User: The target is an SRPBCC family protein from Actinomycetes, or possibly one domain of it: MTRWSIAWTGSHEVVVDATPDQIWAVLTDVTRIAEWSHECRSAEWLDGAAGPEVGARFRGNNKVGRFGWSRVCTVTELEPGRTFAYRTDGGIPPDSTAWTFRLEPQFGGTRVTQSYEILKFARWMELATIALVPPHRDRSAALREDLLRLGDVAAGTDAVQN

The starting design is an 89-residue minibinder: EQSFYFTVDLNDDDDDDDDFYLVVPINDGPPRITFDASPNDWSNTYKTAEFEVEDDDERYIITFTIVNYDPDNNTFKLKVTAEELDPDD

Where do they meet?

Model: The binder's first strand pairs with the target backbone at R66 and G68. Nonpolar binder side chains cover target F67 and W69 and a helical patch that includes W124, L127, A128 and L132, while binder aspartates form salt bridges with target K63 and R123. All structures and outcomes here are computed, not measured.

User: Is binding preserved in a candidate with the binder substitutions F6E and P25W?

Model: No, predicted binding is greatly reduced from the start. Binder F6, in strand 1, originally rests against target F67, W69 and L132, and binder loop residue P25 meets target W4 and A131. The candidate has no reliable pose. Burying a charge among nonpolar groups is a plausible cause, though the bulky tryptophan could also contribute.

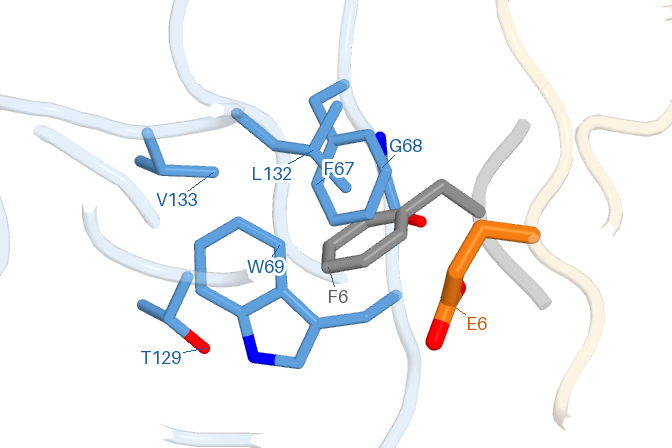
F6E is shown near target F67, W69 and L132, with the old side chain gray, the new one orange and target residues blue. Each close-up shows one of several predicted models, with close polar atoms joined by dashes; a bond that most other predictions lack is treated as absent in the text.

User: Is F6L with Y60I affinity-enhancing, affinity-reducing or neutral?

Model: Affinity-reducing, by prediction. Binder L6 keeps target F67 but no longer reaches W69 or L132. In binder strand 5, I60 touches target L127, whereas the tyrosine lay against R123 and W124. The smaller side chains probably cover the site less fully than the rings.

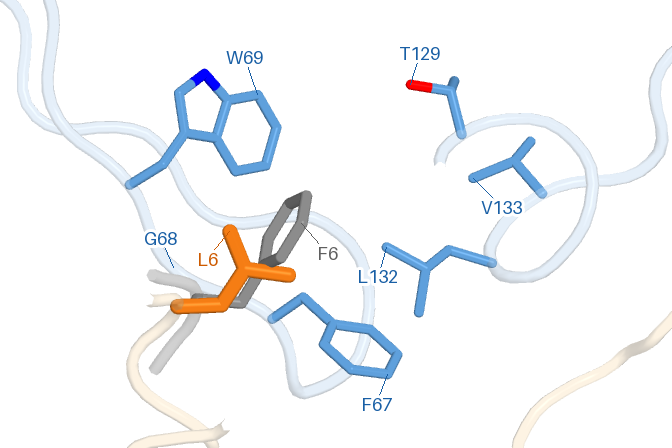
F6L is shown beside target F67, W69 and L132.

User: Rate T7A with V8I: helps, hurts or neutral?

Model: It hurts predicted binding. Binder T7 makes a backbone hydrogen bond with target G68, and binder V8 sits against target R66 and F67. The candidate cannot be placed with confidence, so its contacts offer no explanation.

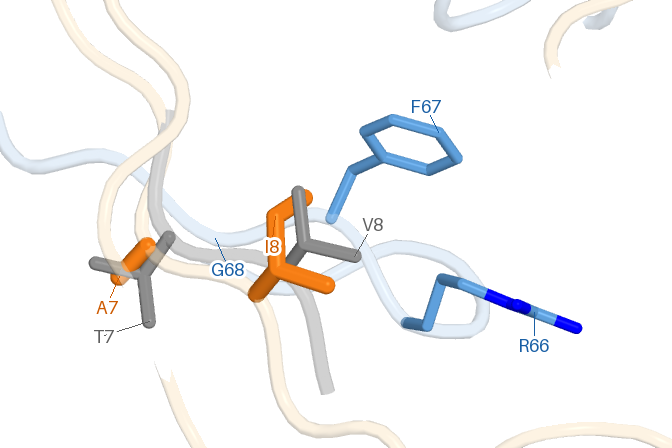
T7A and V8I are shown alongside target R66, F67 and G68.

User: How would you characterise the impact of F4W and F20D on the bound state?

Model: The modelled bound state is about as stable as before. In binder strand 1, W4 keeps the phenylalanine's contacts with target P93, W124 and M125 and adds F121 and A128. Binder loop residue 20 lets go of target R66 and F67. A gain may offset a loss, or neither may matter much. The starting design remains the best design so far.

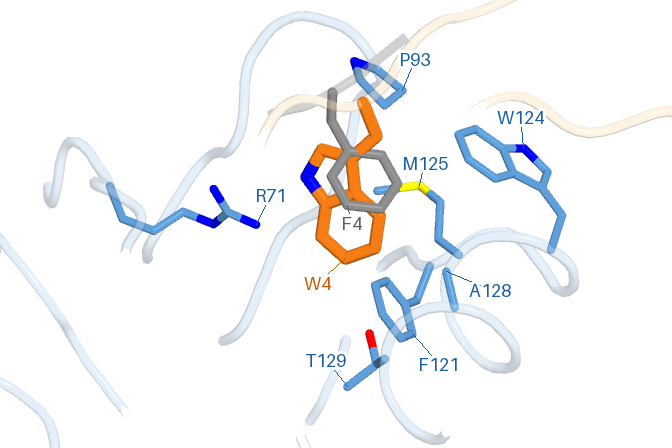
F4W is shown among target P93, F121, W124, M125 and A128.

User: Does binding survive Q2L with A82V?

Model: No, it is predicted to fall sharply. Binder Q2, in the opening loop, touches target P93, and binder A82, in strand 6, touches target W124. No dependable pose emerges after the change. The branched valine may crowd that tryptophan, but the leucine's effect cannot be separated out.

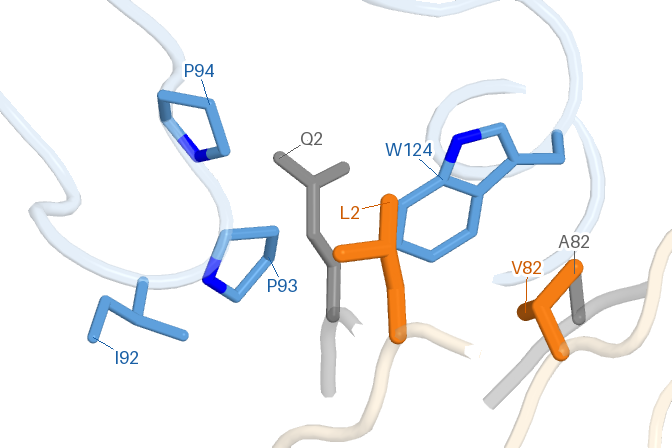
Q2L and A82V are shown with target P93 and W124.

User: How would you classify the effect of D55E on affinity?

Model: Neutral, as computed, so it is not kept. Binder D55, in strand 4, forms a salt bridge with target R123, while the longer glutamate finds no lasting partner. That bridge therefore seems dispensable in this design.

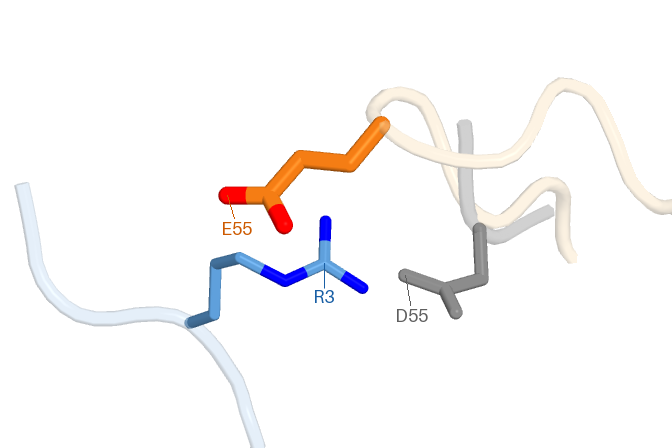
D55E is shown near target R3, with the old binder laid onto the new pose.

User: Does N27V with I62D help, hurt or make no difference?

Model: It hurts predicted binding badly. Binder loop residue N27 only grazes target W4, while binder I62, in strand 5, sits against target A128. The candidate's placement is uncertain. The likelier cause is the aspartate, whose charge would lose contact with water against a nonpolar helix face, although neither substitution is tested alone.

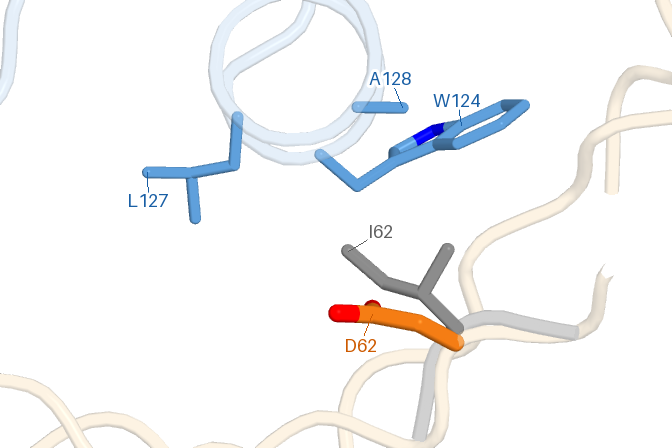
I62D is shown near target W124, L127 and A128, with the variant laid onto the earlier design's pose.

User: What does V80Y do to the bound state?

Model: The modelled bound state is strongly destabilised. Binder V80, in strand 6, lies against target W124, and the tyrosine alone is enough to leave no credible pose. The space probably fits a compact nonpolar group but not a large ring with a hydroxyl.

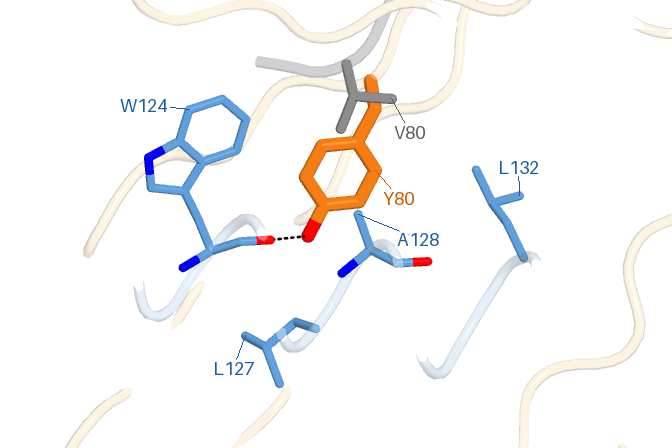
V80Y is shown facing target W124, L127, A128 and L132.

User: Is binding preserved with I26V?

Model: Yes, it is predicted to be essentially preserved. Binder loop residue I26 touches target W4, L127 and I130. Valine, one carbon smaller, holds none of them consistently, which suggests that these contacts contribute little here. The starting design is still the best design so far.

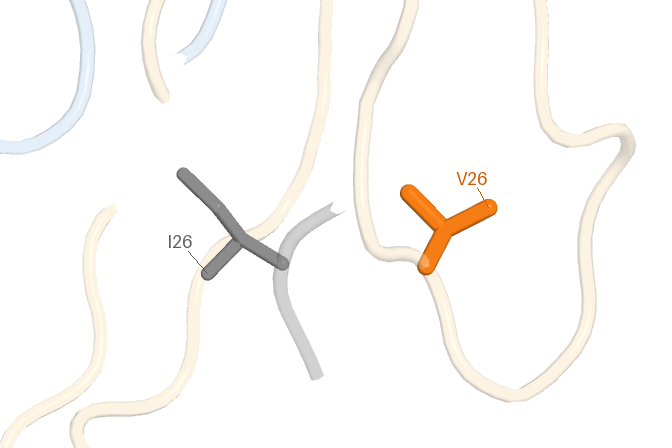
I26V is shown with the old binder laid onto the new pose and no target residue close enough to draw.

User: Classify Q2P with A82G: affinity-enhancing, affinity-reducing or neutral?

Model: Affinity-enhancing in the prediction, and this candidate becomes the best design so far. Binder P2 retains the contact with target P93, while binder G82 only brushes target W124. Proline may stiffen the opening loop, and removing a methyl group may give the tryptophan room. Either could account for the gain.

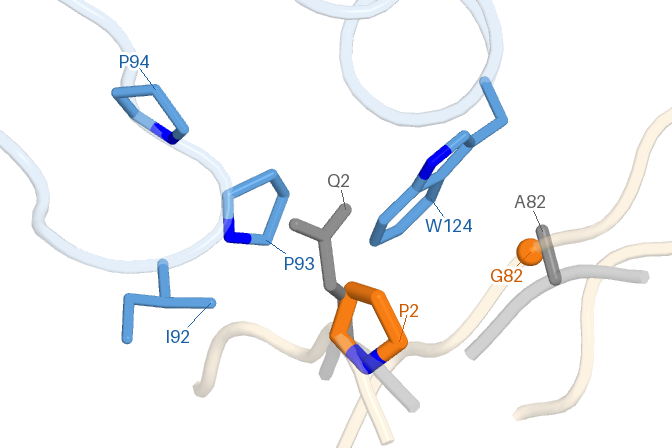
Q2P and A82G are shown with target P93 and W124.

User: How do you rate adding P31E to that design?

Model: It helps predicted binding and is carried forward. Neither proline nor glutamate at this position in binder strand 3 has a persistent target contact. Elsewhere, binder V24 and I26 gain target A131, and binder P25 gains target P134, while binder F51 and I62 lose target L127 and W124 respectively. The effect looks indirect: replacing proline restores a backbone hydrogen bond donor, which may settle the strand and the loop before it.

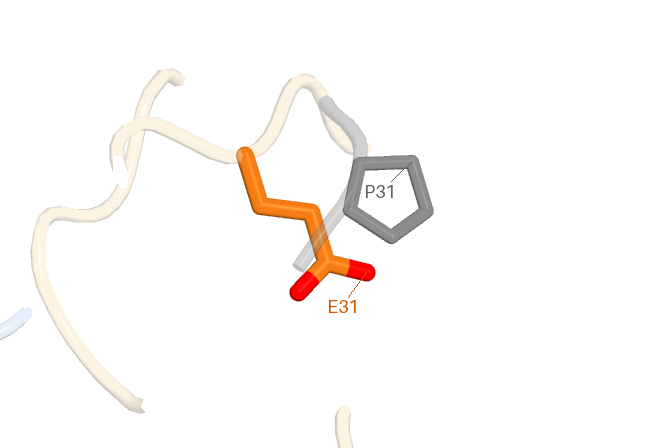
P31E is shown with no target residue near enough to draw.

User: How do V53T and G82Q affect the bound state?

Model: It is predicted to be destabilised relative to the best design so far. In binder strand 4, V53 rests on target L127, whereas the more polar threonine merely skims target R123. Binder Q82 makes fuller contact with target W124 than glycine does, so more contact is no guarantee of improvement. Lost nonpolar packing or crowding of the tryptophan could be responsible.

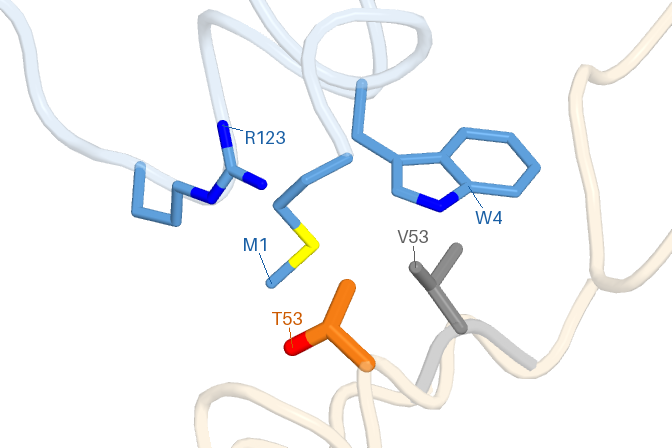
V53T is shown near target M1, W4 and R123, with the old binder laid onto the new pose.

User: Does the L22E candidate retain binding?

Model: No, predicted binding is reduced. Binder L22, in strand 2, spans target F67 and L132, and glutamate holds neither. Nearby, binder F20 and Y21 lose their contacts with target R66. This single substitution suggests that the junction of the target's strand and helix needs a nonpolar partner.

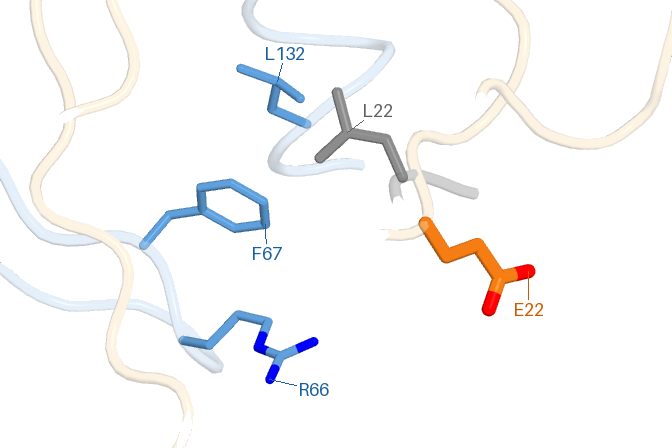
L22E is shown beside target R66, F67 and L132.

User: Which affinity class fits Y5F with Y60K?

Model: Affinity-reducing, as modelled. Binder position 5, in strand 1, has only glancing contact with target G68 and W69 with either ring. Binder Y60 covers target R123, W124 and L127 in the best design so far, but lysine keeps only R123 and brings like charges together. Along with the Y60I candidate, this points to a preference for the ring at 60, though both carry a second substitution.

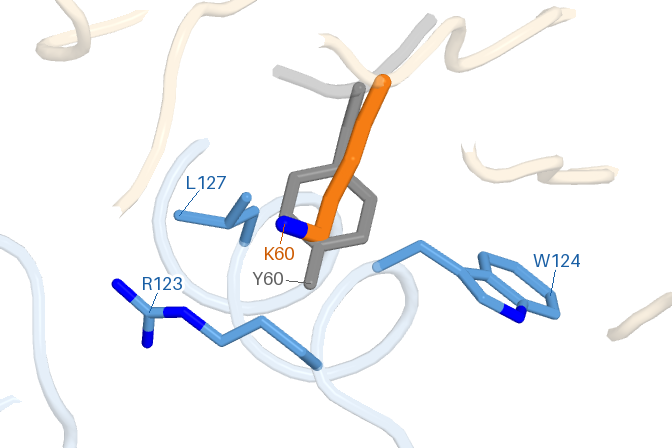
Y60K is shown against target R123, W124 and L127.

User: Rate F4M with I62L: helps, hurts or neutral?

Model: It helps, by prediction, and both substitutions join the best design so far. Binder M4 keeps target W124 and M125 but gives up A128. Binder L62 keeps target A128 and trades L127 for W124. Flexible methionine and differently branched leucine may fit around the tryptophan better while keeping the patch nonpolar.

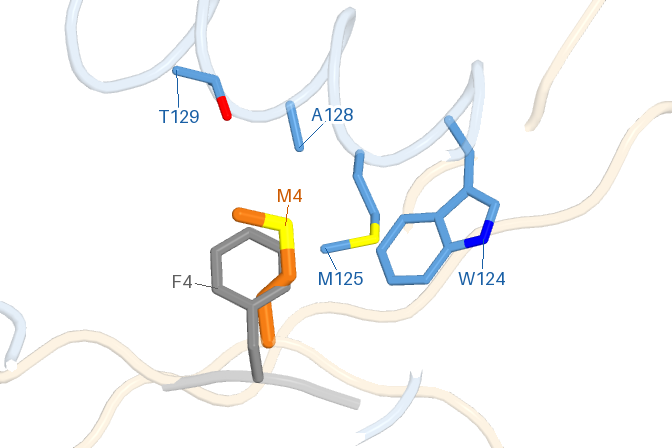
F4M is shown near target W124, M125 and A128.

User: How would you characterise the bound state with T7Y and V8Y?

Model: Destabilised, according to the prediction. Binder Y7 keeps the backbone hydrogen bond to target G68 and adds packing against G68 and W69. Binder Y8 keeps the valine's contacts with target R66 and F67 and adds a hydrogen bond to R66. Binder Y21 loses its own bond to that arginine, but overall the contacts do not explain the decline.

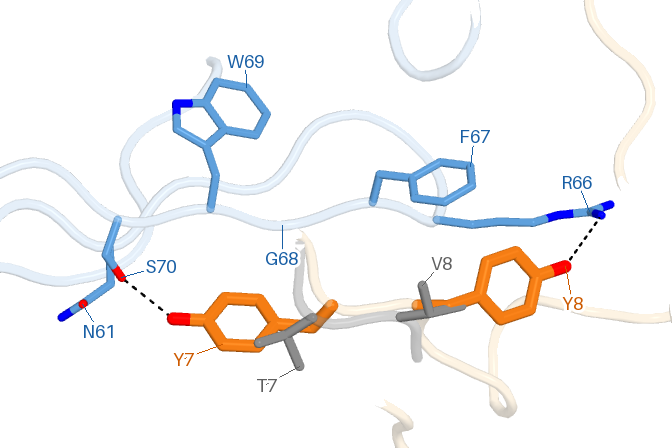
T7Y and V8Y are shown along target R66, F67, G68 and W69.

User: Is binding preserved with N11E and F76L?

Model: It is predicted to be preserved and improved, so both are kept. Binder loop residue N11 has no regular target partner, whereas E11 forms a salt bridge with target R66, as binder D14 now does too. Binder position 76, in strand 6, has no sustained target contact before or after. Some contacts lapse, including binder F6 with target F67. The added charge pairing is a plausible source of the gain, but an indirect effect of F76L remains possible.

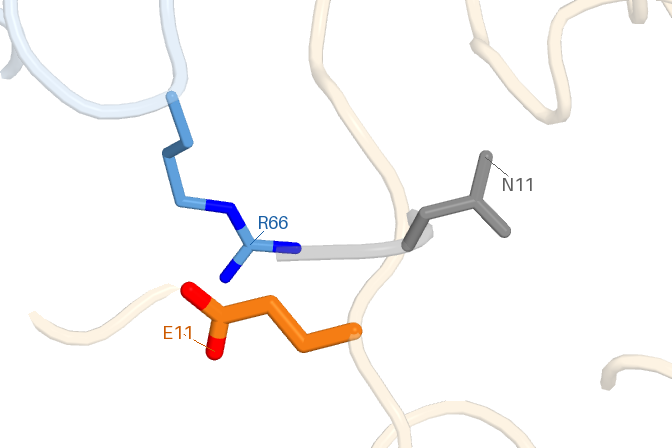
N11E is shown with target R66, with the old binder laid onto the new pose.

User: Which design is best overall?

Model: The one carrying Q2P, F4M, N11E, P31E, I62L, F76L and A82G, which has a confidently modelled interface and is predicted to bind far better than the start: EPSMYFTVDLEDDDDDDDDFYLVVPINDGPERITFDASPNDWSNTYKTAEFEVEDDDERYILTFTIVNYDPDNNTLKLKVTGEELDPDD

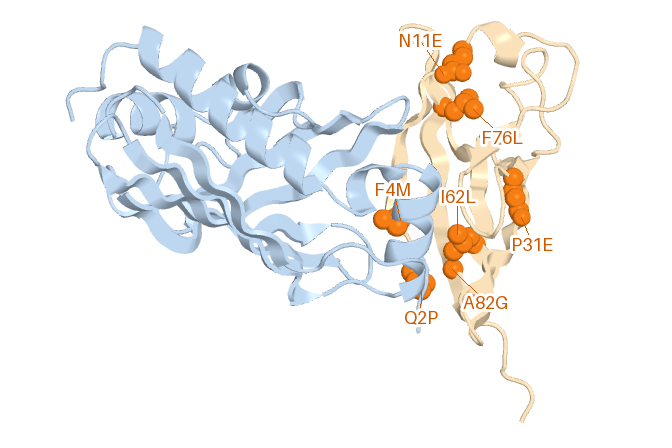
The whole final complex is shown with the target pale blue, the binder pale orange and side chains that differ from the start as orange spheres.

User: What does this target want from a binder?

Model: The predictions favor a paired strand beside a closely fitted nonpolar surface. Binder T7 and D9 bond to the target backbone at G68 and R66, while binder F6, V8, L22 and F64 together cover target F67, W69 and L132. Around target W124 and L127, the favored binder has moderately sized nonpolar side chains at 4, 53, 62 and 80, tyrosine at 60 and glycine at 82. At the edge, acidic binder residues 9, 11 and 14 complement target K63 and R66. Binder P2 is part of a favored pair, and E31 appears to help indirectly.

The predictions most clearly disfavor glutamate at binder position 22 and tyrosine at 80. With less certainty, because the substitutions come in pairs, they also argue against acids at 6 or 62, removing the rings at 6 or 60, enlarging 82, making 53 polar and replacing T7 and V8.